Nanobody substitutions against the sporulation regulator SpoIIID: what each one did at the interface

Target, the bacterial sporulation transcriptional regulator SpoIIID (possibly one domain of it): MQDYIEQRVVEIGKYILATRATVRQVARFFGVSKSTVHKDVTDRLPRINQKMAKEVKKVLEHNKAERHLRGGEATRQKFLRLRQKST
Starting binder, a nanobody: QVQLQESGGGLVQAGGSLRLSCAASGSISGPSLITWYRQAPGKQREWVATMNSKGGTFYASSVEGRFTLSRDNAKNTVYLQMNSLKPEDTAVYYCNLFRGLVDYWGQGTQVTVSS

Predicted complex (target, then binder):
């Protein structure tokens, strides 16, 4: 594996752990595609540092859960607005 | 082997400014991640700010708008400009360089912000 690829993969992992950044934010910061970030953290990072990969996975799963929770809240707020209008 | 030396810490009143330096004994150009952390007594180390090799920066929300990272590759030095300092910024500040799959750490510099 190229040294700069391994360096980038571990940089991405460390950045996610430090910042709690989403895949989209990581892609923007590192100037790579979201699919590259996914491959780096799901395929490449475990082969370099399995412990870090597991911790990164937890952060990404937490971020995904927060997005679903916020989506549910947004739907709930929309429903509440509809009730107000219909009364 | 890279050695890092932080400097520029000290005592400052709230609302004041300090500029921290992180001087490297070797080149800091090329693929690298430079990060400032801080640690107050009895607390976990906290991420402050990160700079990539292309000069992109990202800041913790608690310091965004007040702290600015910069670098001088010719001097192998990274700077953290800290403005509008608050007592909550009191900590030992550490510079980390991640390069060649190795973390390099400085010894830290104390920043104390009095009210």

Both chains are numbered sequentially from their first residue, so the nanobody numbers are not from an antibody scheme. The site is mostly helical. On the target, Glu6, Gln7, Val10, Glu11, Lys14, Tyr15, Ala18 and Thr19 form one stretch, with Phe29, Phe30 and the loop residue Gly31 beside it. It is a greasy surface with charges of both signs at its edge.

In the starting model, the binder's CDR3 lay along Glu6 to Lys14: Phe98 and Leu101 packed there, and Asp103 formed a salt bridge with the target's Lys14. CDR1 placed Leu33 against Glu11 and Phe30. In CDR2, Phe58 packed on Tyr15, Thr19 and Phe29, while the Asn52 side chain hydrogen-bonded to the backbone of Phe29. Framework Trp47 covered Ala18 and Thr19.

Everything below, structures and outcomes alike, was computed with a structural model; it is plausible, but nobody has checked it at the bench. Each step was made on the reference, meaning the best design up to that point.

The first step was Leu101Ile in CDR3. The binder's Leu101 packed on the target's Glu6 and Val10, and its backbone hydrogen-bonded to Gln7. Introducing Leu101Ile was predicted to lower binding to the target, so the reference stayed as it was. The model could not place the new side chain with confidence. Isoleucine is just as greasy but branches closer to the backbone, so shape is a likelier culprit than polarity.

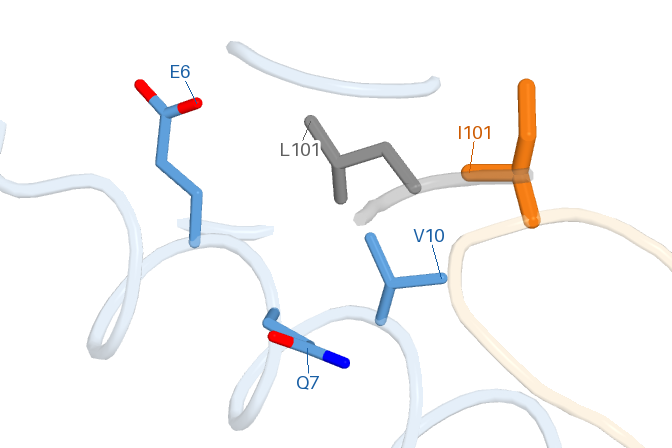
Close-up of Leu101Ile, with the old side chain in gray, the new one in orange and the target's Glu6, Gln7 and Val10 in blue. These views use one predicted model apiece and draw its polar contacts as dashes; some don't hold up in repeat predictions, and the text doesn't count them.

Next came Leu33Gly/Asn52Leu, in CDR1 and CDR2. Leu33 packed on the target's Glu11 and Phe30; Asn52 packed on Phe29 and hydrogen-bonded to its backbone. The target was predicted to associate far less readily with this variant than with the reference, which was kept. Neither new residue had a reliable placement. The pair removed a greasy side chain and a polar one that made a hydrogen bond, which probably hurt, but the two effects can't be separated.

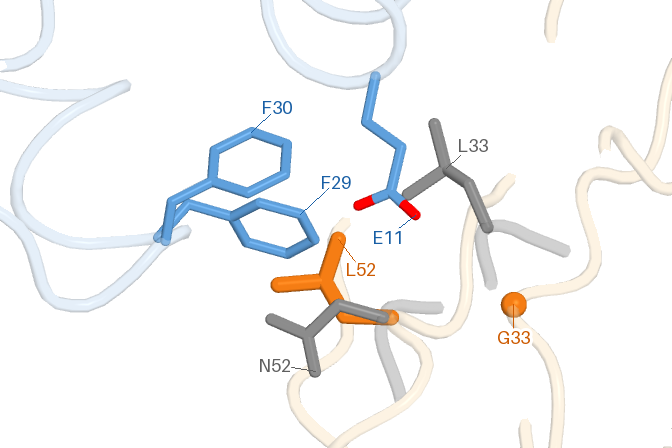
Close-up of Leu33Gly/Asn52Leu, the variant laid onto the earlier design's pose, with the target's Glu11, Phe29 and Phe30.

Arg99Ser/Gly100Thr changed two neighbors in CDR3. Arg99 only grazed the target's Gln7, while Gly100 hydrogen-bonded to it through its backbone. Predicted scoring against the target placed the variant level with the reference, which was not replaced. Ser99 still grazed Gln7 and Thr100 kept the backbone hydrogen bond. Elsewhere, the binder's Thr50 now packed on Tyr15, and Ser32 lost its backbone hydrogen bond to Glu11. A bond made by the backbone can survive a side-chain swap, which likely explains the tolerance.

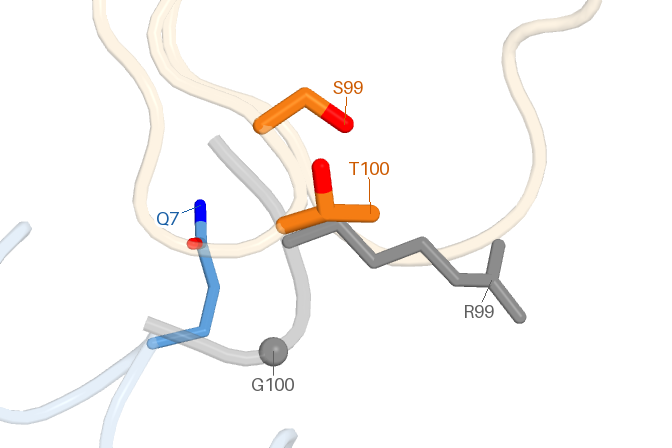
Close-up of Arg99Ser/Gly100Thr, with the target's Gln7.

Pro31Glu/Gly100Asn/Leu101Tyr combined one CDR1 change with two in CDR3. Pro31 lay lightly against the target's Tyr4, Gln7 and Glu11; Gly100 and Leu101 had the contacts already described. Introducing the three together was predicted to lower binding to the target by a large margin, and the reference stood. None of the new residues could be placed confidently. An added negative charge near Glu11 may have contributed, though the trio doesn't show which member did the damage.

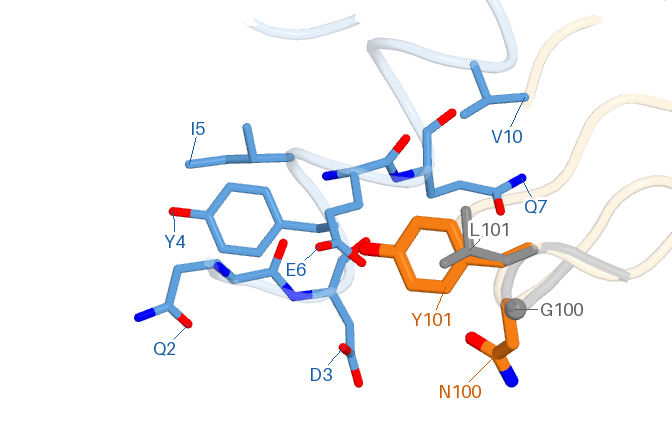
Close-up of Gly100Asn/Leu101Tyr, the variant laid onto the earlier design's pose, with the target's Gln2, Asp3, Tyr4, Ile5, Glu6, Gln7 and Val10.

Pro31Ile tested that CDR1 position alone, starting from the same light contacts. The target was predicted to associate less readily with this variant than with the reference, so it was dropped. The binder shifted on the target and Ile31 made no lasting contact. Ser32 exchanged its backbone hydrogen bond to Glu11 for a side-chain one, with some packing, while Phe98 lost both its packing on Gln7 and its backbone hydrogen bond there. The lost Phe98 contacts may account for the drop.

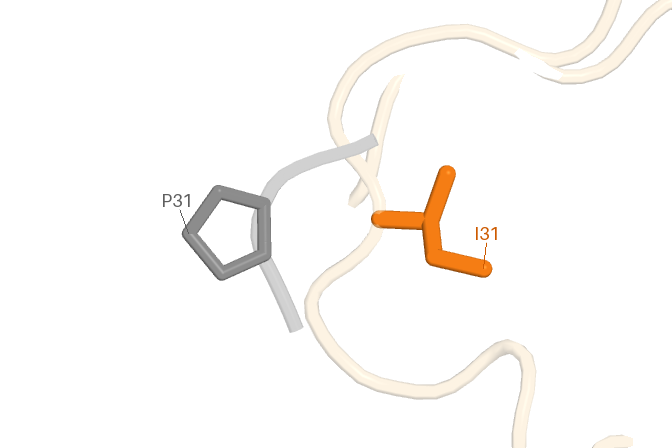
Close-up of Pro31Ile, the old binder laid onto the new pose, with no target residue close enough to be drawn.

Thr50Ile/Gly56Thr went into CDR2. In the reference, Thr50 made slight contact with the target's Tyr15 and Phe29, and Gly56 slight contact with Phe29. Predicted scoring against the target placed the pair above the reference, and both substitutions were carried forward. Ile50 packed on Tyr15, Thr19 and Phe29, and Thr56 packed on Phe29. The pose moved: Leu33 gained Lys14 and Tyr15, while Phe58 lost Thr19 and Phe98 lost Gln7. More side chain against a greasy patch is the likely benefit, with the credit shared.

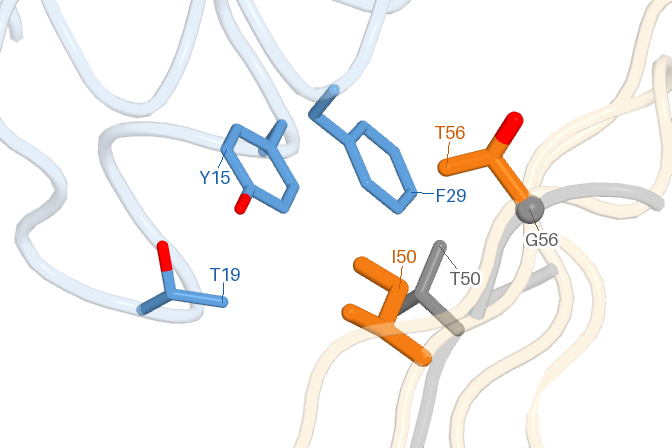
Close-up of Thr50Ile/Gly56Thr, with the target's Tyr15, Thr19 and Phe29.

Pro31His/Ser32Lys returned to CDR1. In the new reference, Pro31 packed on the target's Gln7 and Ser32 hydrogen-bonded to Glu11 through its backbone. Introducing the pair was predicted to leave binding to the target about intact, and the reference was kept. Both contacts persisted. Lys32 made no salt bridge with Glu11 in the model, which fits the lack of any gain.

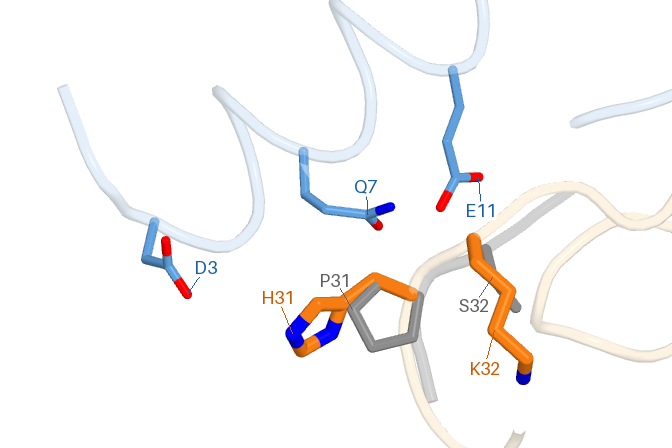
Close-up of Pro31His/Ser32Lys, with the target's Asp3, Gln7 and Glu11.

Phe98Gln replaced a CDR3 aromatic that packed on the target's Val10, Lys14 and Met52. The target was predicted to associate far less readily with this variant than with the reference, which stayed. Gln98 kept only the packing on Lys14. Losing greasy contact with Val10 and Met52, with no new hydrogen bond in return, is the probable reason.

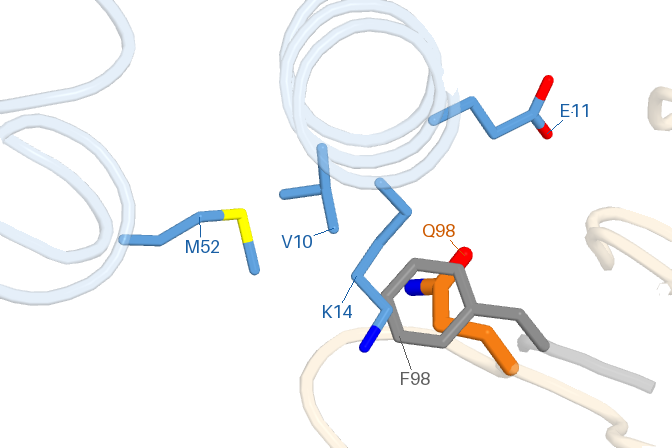
Close-up of Phe98Gln, with the target's Val10, Glu11, Lys14 and Met52.

Ile50Thr/Phe98Ser touched two packing positions at once: Ile50 on the target's Tyr15, Thr19 and Phe29, and Phe98 on Val10, Lys14 and Met52. Predicted scoring against the target placed the variant far below the reference, so neither was kept. Thr50 lost Thr19, and Ser98 had just a hydrogen bond to Lys14. Leu33 swapped Lys14 for Phe30, and Gly100 gained a backbone hydrogen bond to Lys14. Reduced greasy packing at both positions likely outweighed the new polar contacts.

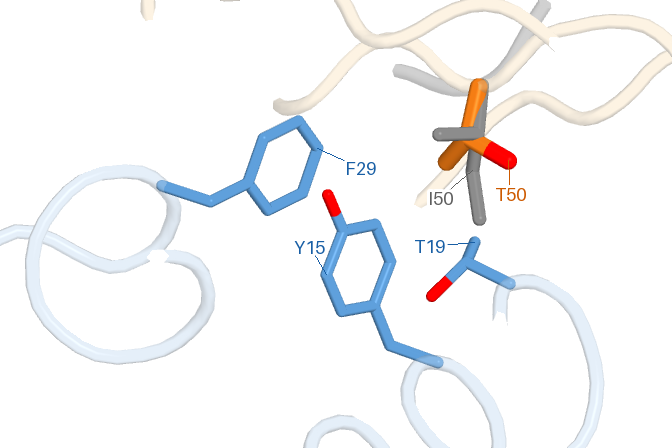
Close-up of Ile50Thr, with the target's Tyr15, Thr19 and Phe29.

Pro31Thr/Leu33Glu was another CDR1 pair. Pro31 packed on the target's Gln7, and Leu33 on Glu11, Lys14 and Tyr15. Introducing it was predicted to lower binding to the target sharply, and the reference was unchanged. Neither new residue had a dependable position. A charged side chain in place of a greasy one, close to the target's own Glu11, is a reasonable suspect, but Pro31Thr was not isolated.

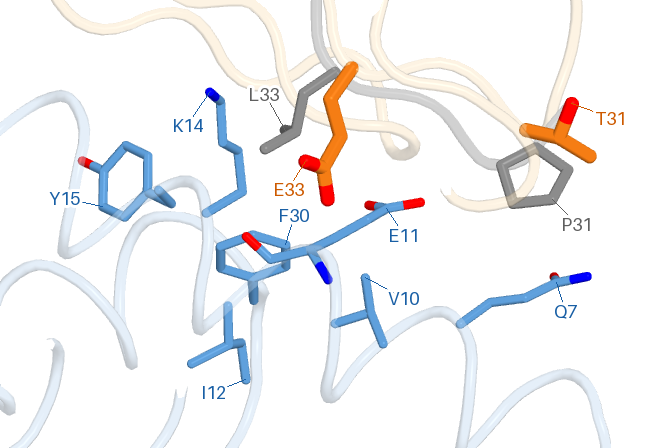
Close-up of Pro31Thr/Leu33Glu, the variant laid onto the earlier design's pose, with the target's Gln7, Val10, Glu11, Ile12, Lys14, Tyr15 and Phe30.

Ile50Trp kept a greasy residue in CDR2 but made it much larger. Ile50 packed on the target's Tyr15, Thr19 and Phe29. The target was predicted to associate far less readily with this variant than with the reference, and Ile50 stayed. The model gave Trp50 no trustworthy placement. Tryptophan was probably too bulky for the space.

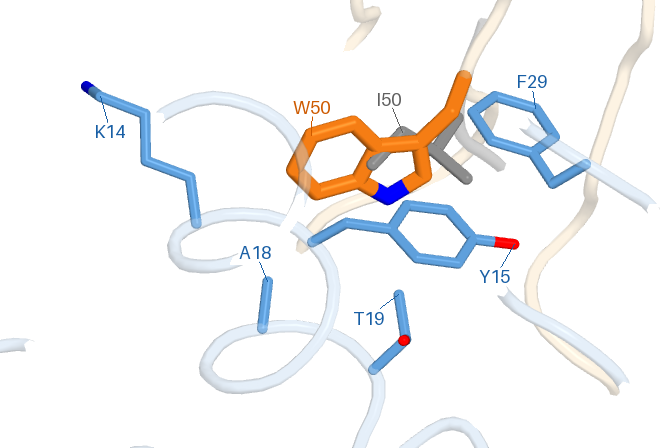
Close-up of Ile50Trp, with the target's Lys14, Tyr15, Ala18, Thr19 and Phe29.

Phe58Leu, also in CDR2, replaced an aromatic that packed on the target's Tyr15 and Phe29. Predicted scoring against the target placed it level with the reference, which was retained. Leu58 packed on the same two residues, so a greasy side chain without a ring seems to have sufficed.

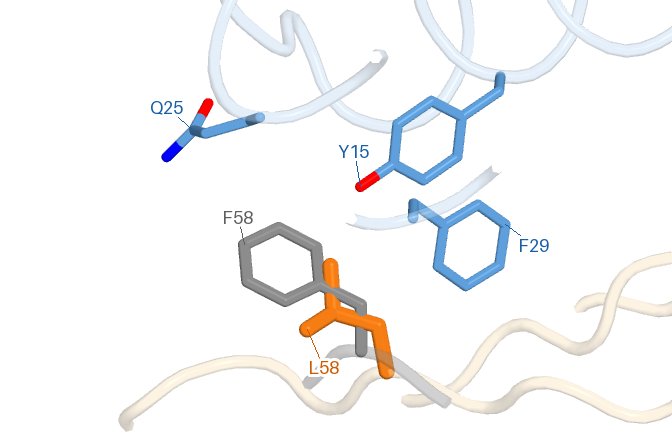
Close-up of Phe58Leu, with the target's Tyr15, Gln25 and Phe29.

Leu101Ala trimmed a CDR3 side chain that, in this reference, packed only on the target's Val10. Introducing Leu101Ala was predicted to raise binding to the target, and it was carried forward. Ala101 made no lasting contact, while Phe58 regained Thr19. The contacts explain this only partly; the smaller side chain may simply have fitted better.

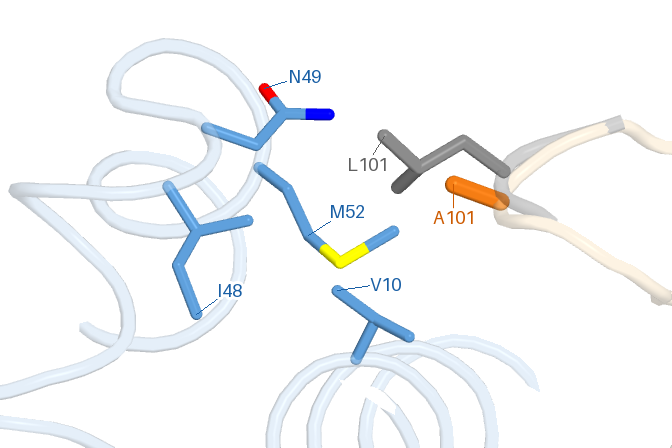
Close-up of Leu101Ala, with the target's Val10, Ile48, Asn49 and Met52.

Pro31Asn/Phe58Tyr/Asp103Glu spread across all three CDRs. Pro31 packed on the target's Gln7, Phe58 on Tyr15, Thr19 and Phe29, and Asp103 held its salt bridge with Lys14. The target was predicted to associate far less readily with this variant than with the reference, which was kept. Yet Asn31 added a hydrogen bond to Gln7, Glu103 kept the salt bridge, and Tyr58 lost only Thr19. These contacts don't explain so large a drop.

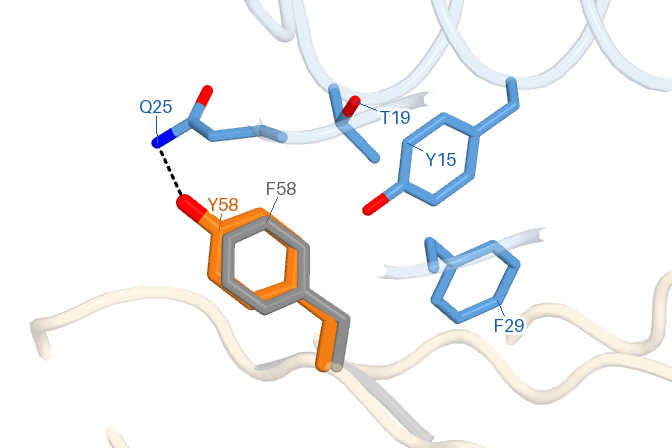
Close-up of Phe58Tyr, with the target's Tyr15, Thr19, Gln25 and Phe29.

Phe58Gln/Phe98Gln/Gly100Arg replaced two aromatics and a glycine. Phe58 packed on the target's Tyr15, Thr19 and Phe29; Phe98 on Val10, Glu11, Lys14 and Met52; Gly100 had no lasting contact. Predicted scoring against the target placed the trio above the reference, and all three were carried forward. The pose shifted. Gln58 hydrogen-bonded to Tyr15 and Gln98 to Gln7, both keeping some packing, and Arg100 hydrogen-bonded to Gln7 through its backbone. Ser53 gained backbone and side-chain hydrogen bonds to Glu11, and Asn52 gained Phe30. Ser32 lost its bond to Glu11, Leu33 lost Tyr15 and Ile50 lost Thr19. The new polar contacts may have repaid the lost packing, but only the set as a whole can be credited.

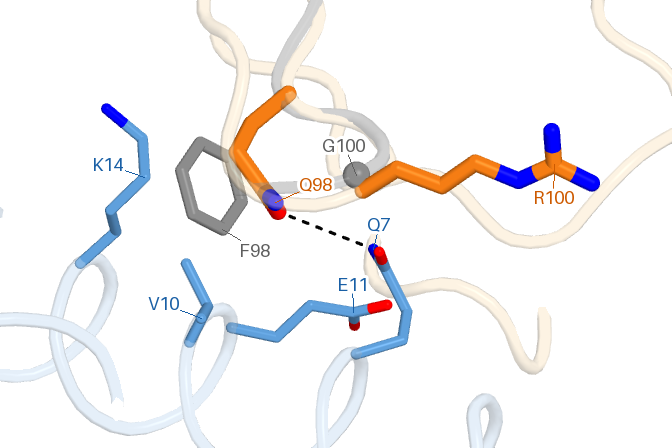
Close-up of Phe98Gln/Gly100Arg, the old binder laid onto the new pose, with the target's Gln7, Val10, Glu11 and Lys14.

Asp103Glu was then tried alone in CDR3, where Asp103 packed on the target's Lys14 and formed a salt bridge with it. Introducing Asp103Glu was predicted to leave binding to the target about intact, so Asp103 remained. Glu103 kept the salt bridge and Arg100 gained one with Asp3, but Gln98 lost its contacts with Gln7 and Lys14. Keeping the negative charge opposite Lys14 probably matters more than the length of the side chain.

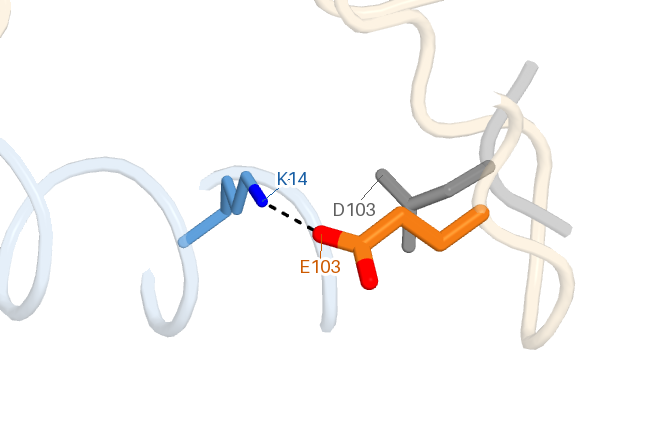
Close-up of Asp103Glu, with the target's Lys14.

The overall best was therefore the reference from before that step, carrying Thr50Ile, Gly56Thr, Phe58Gln, Phe98Gln, Gly100Arg and Leu101Ala. It was predicted to bind far better than the start.

Final binder: QVQLQESGGGLVQAGGSLRLSCAASGSISGPSLITWYRQAPGKQREWVAIMNSKGTTQYASSVEGRFTLSRDNAKNTVYLQMNSLKPEDTAVYYCNLQRRAVDYWGQGTQVTVSS

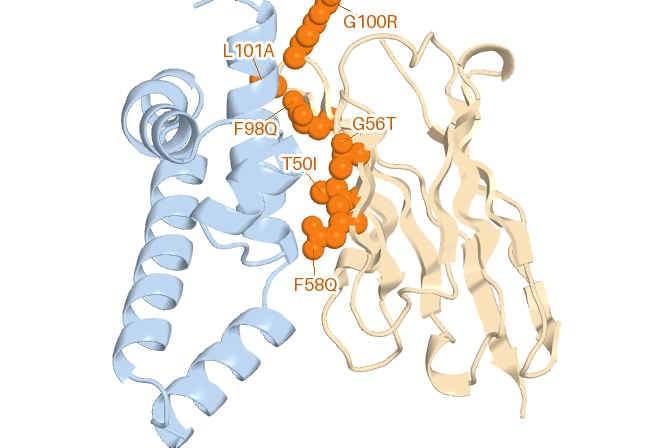
The whole final complex, with the target in pale blue, the binder in pale orange and the side chains that differ from the start as orange spheres.

So what does this target want from a binder? The predictions favor a medium-sized greasy residue at 50, facing Tyr15: isoleucine did well, and tryptophan alone fared far worse. Leucine at 33, against Glu11 and Lys14, looks worth keeping, since glycine and glutamate there both appeared in heavily losing combinations. Asn52 hydrogen-bonds to the backbone of Phe29 and packs on both phenylalanines; its one replacement, leucine, also sat in a losing pair. Thr56 adds packing on Phe29, though it was only tested alongside Ile50.

Position 58 accepted phenylalanine or leucine, and glutamine within the winning trio. Position 98 depends on context: glutamine alone was predicted to be a large loss in an earlier pose, yet belonged to that trio later. At 101, alanine was favored over leucine, and isoleucine was worse than leucine in the starting design. At 103, keep an acid for Lys14. Proline at 31 is a safe default: isoleucine was worse, while histidine was tolerated alongside Lys32. Trp47, Ser53 and Lys54 also touch the target in the final model, but were never varied. Above all, avoid oversized side chains at 50, and don't give up greasy packing unless new polar contacts replace it.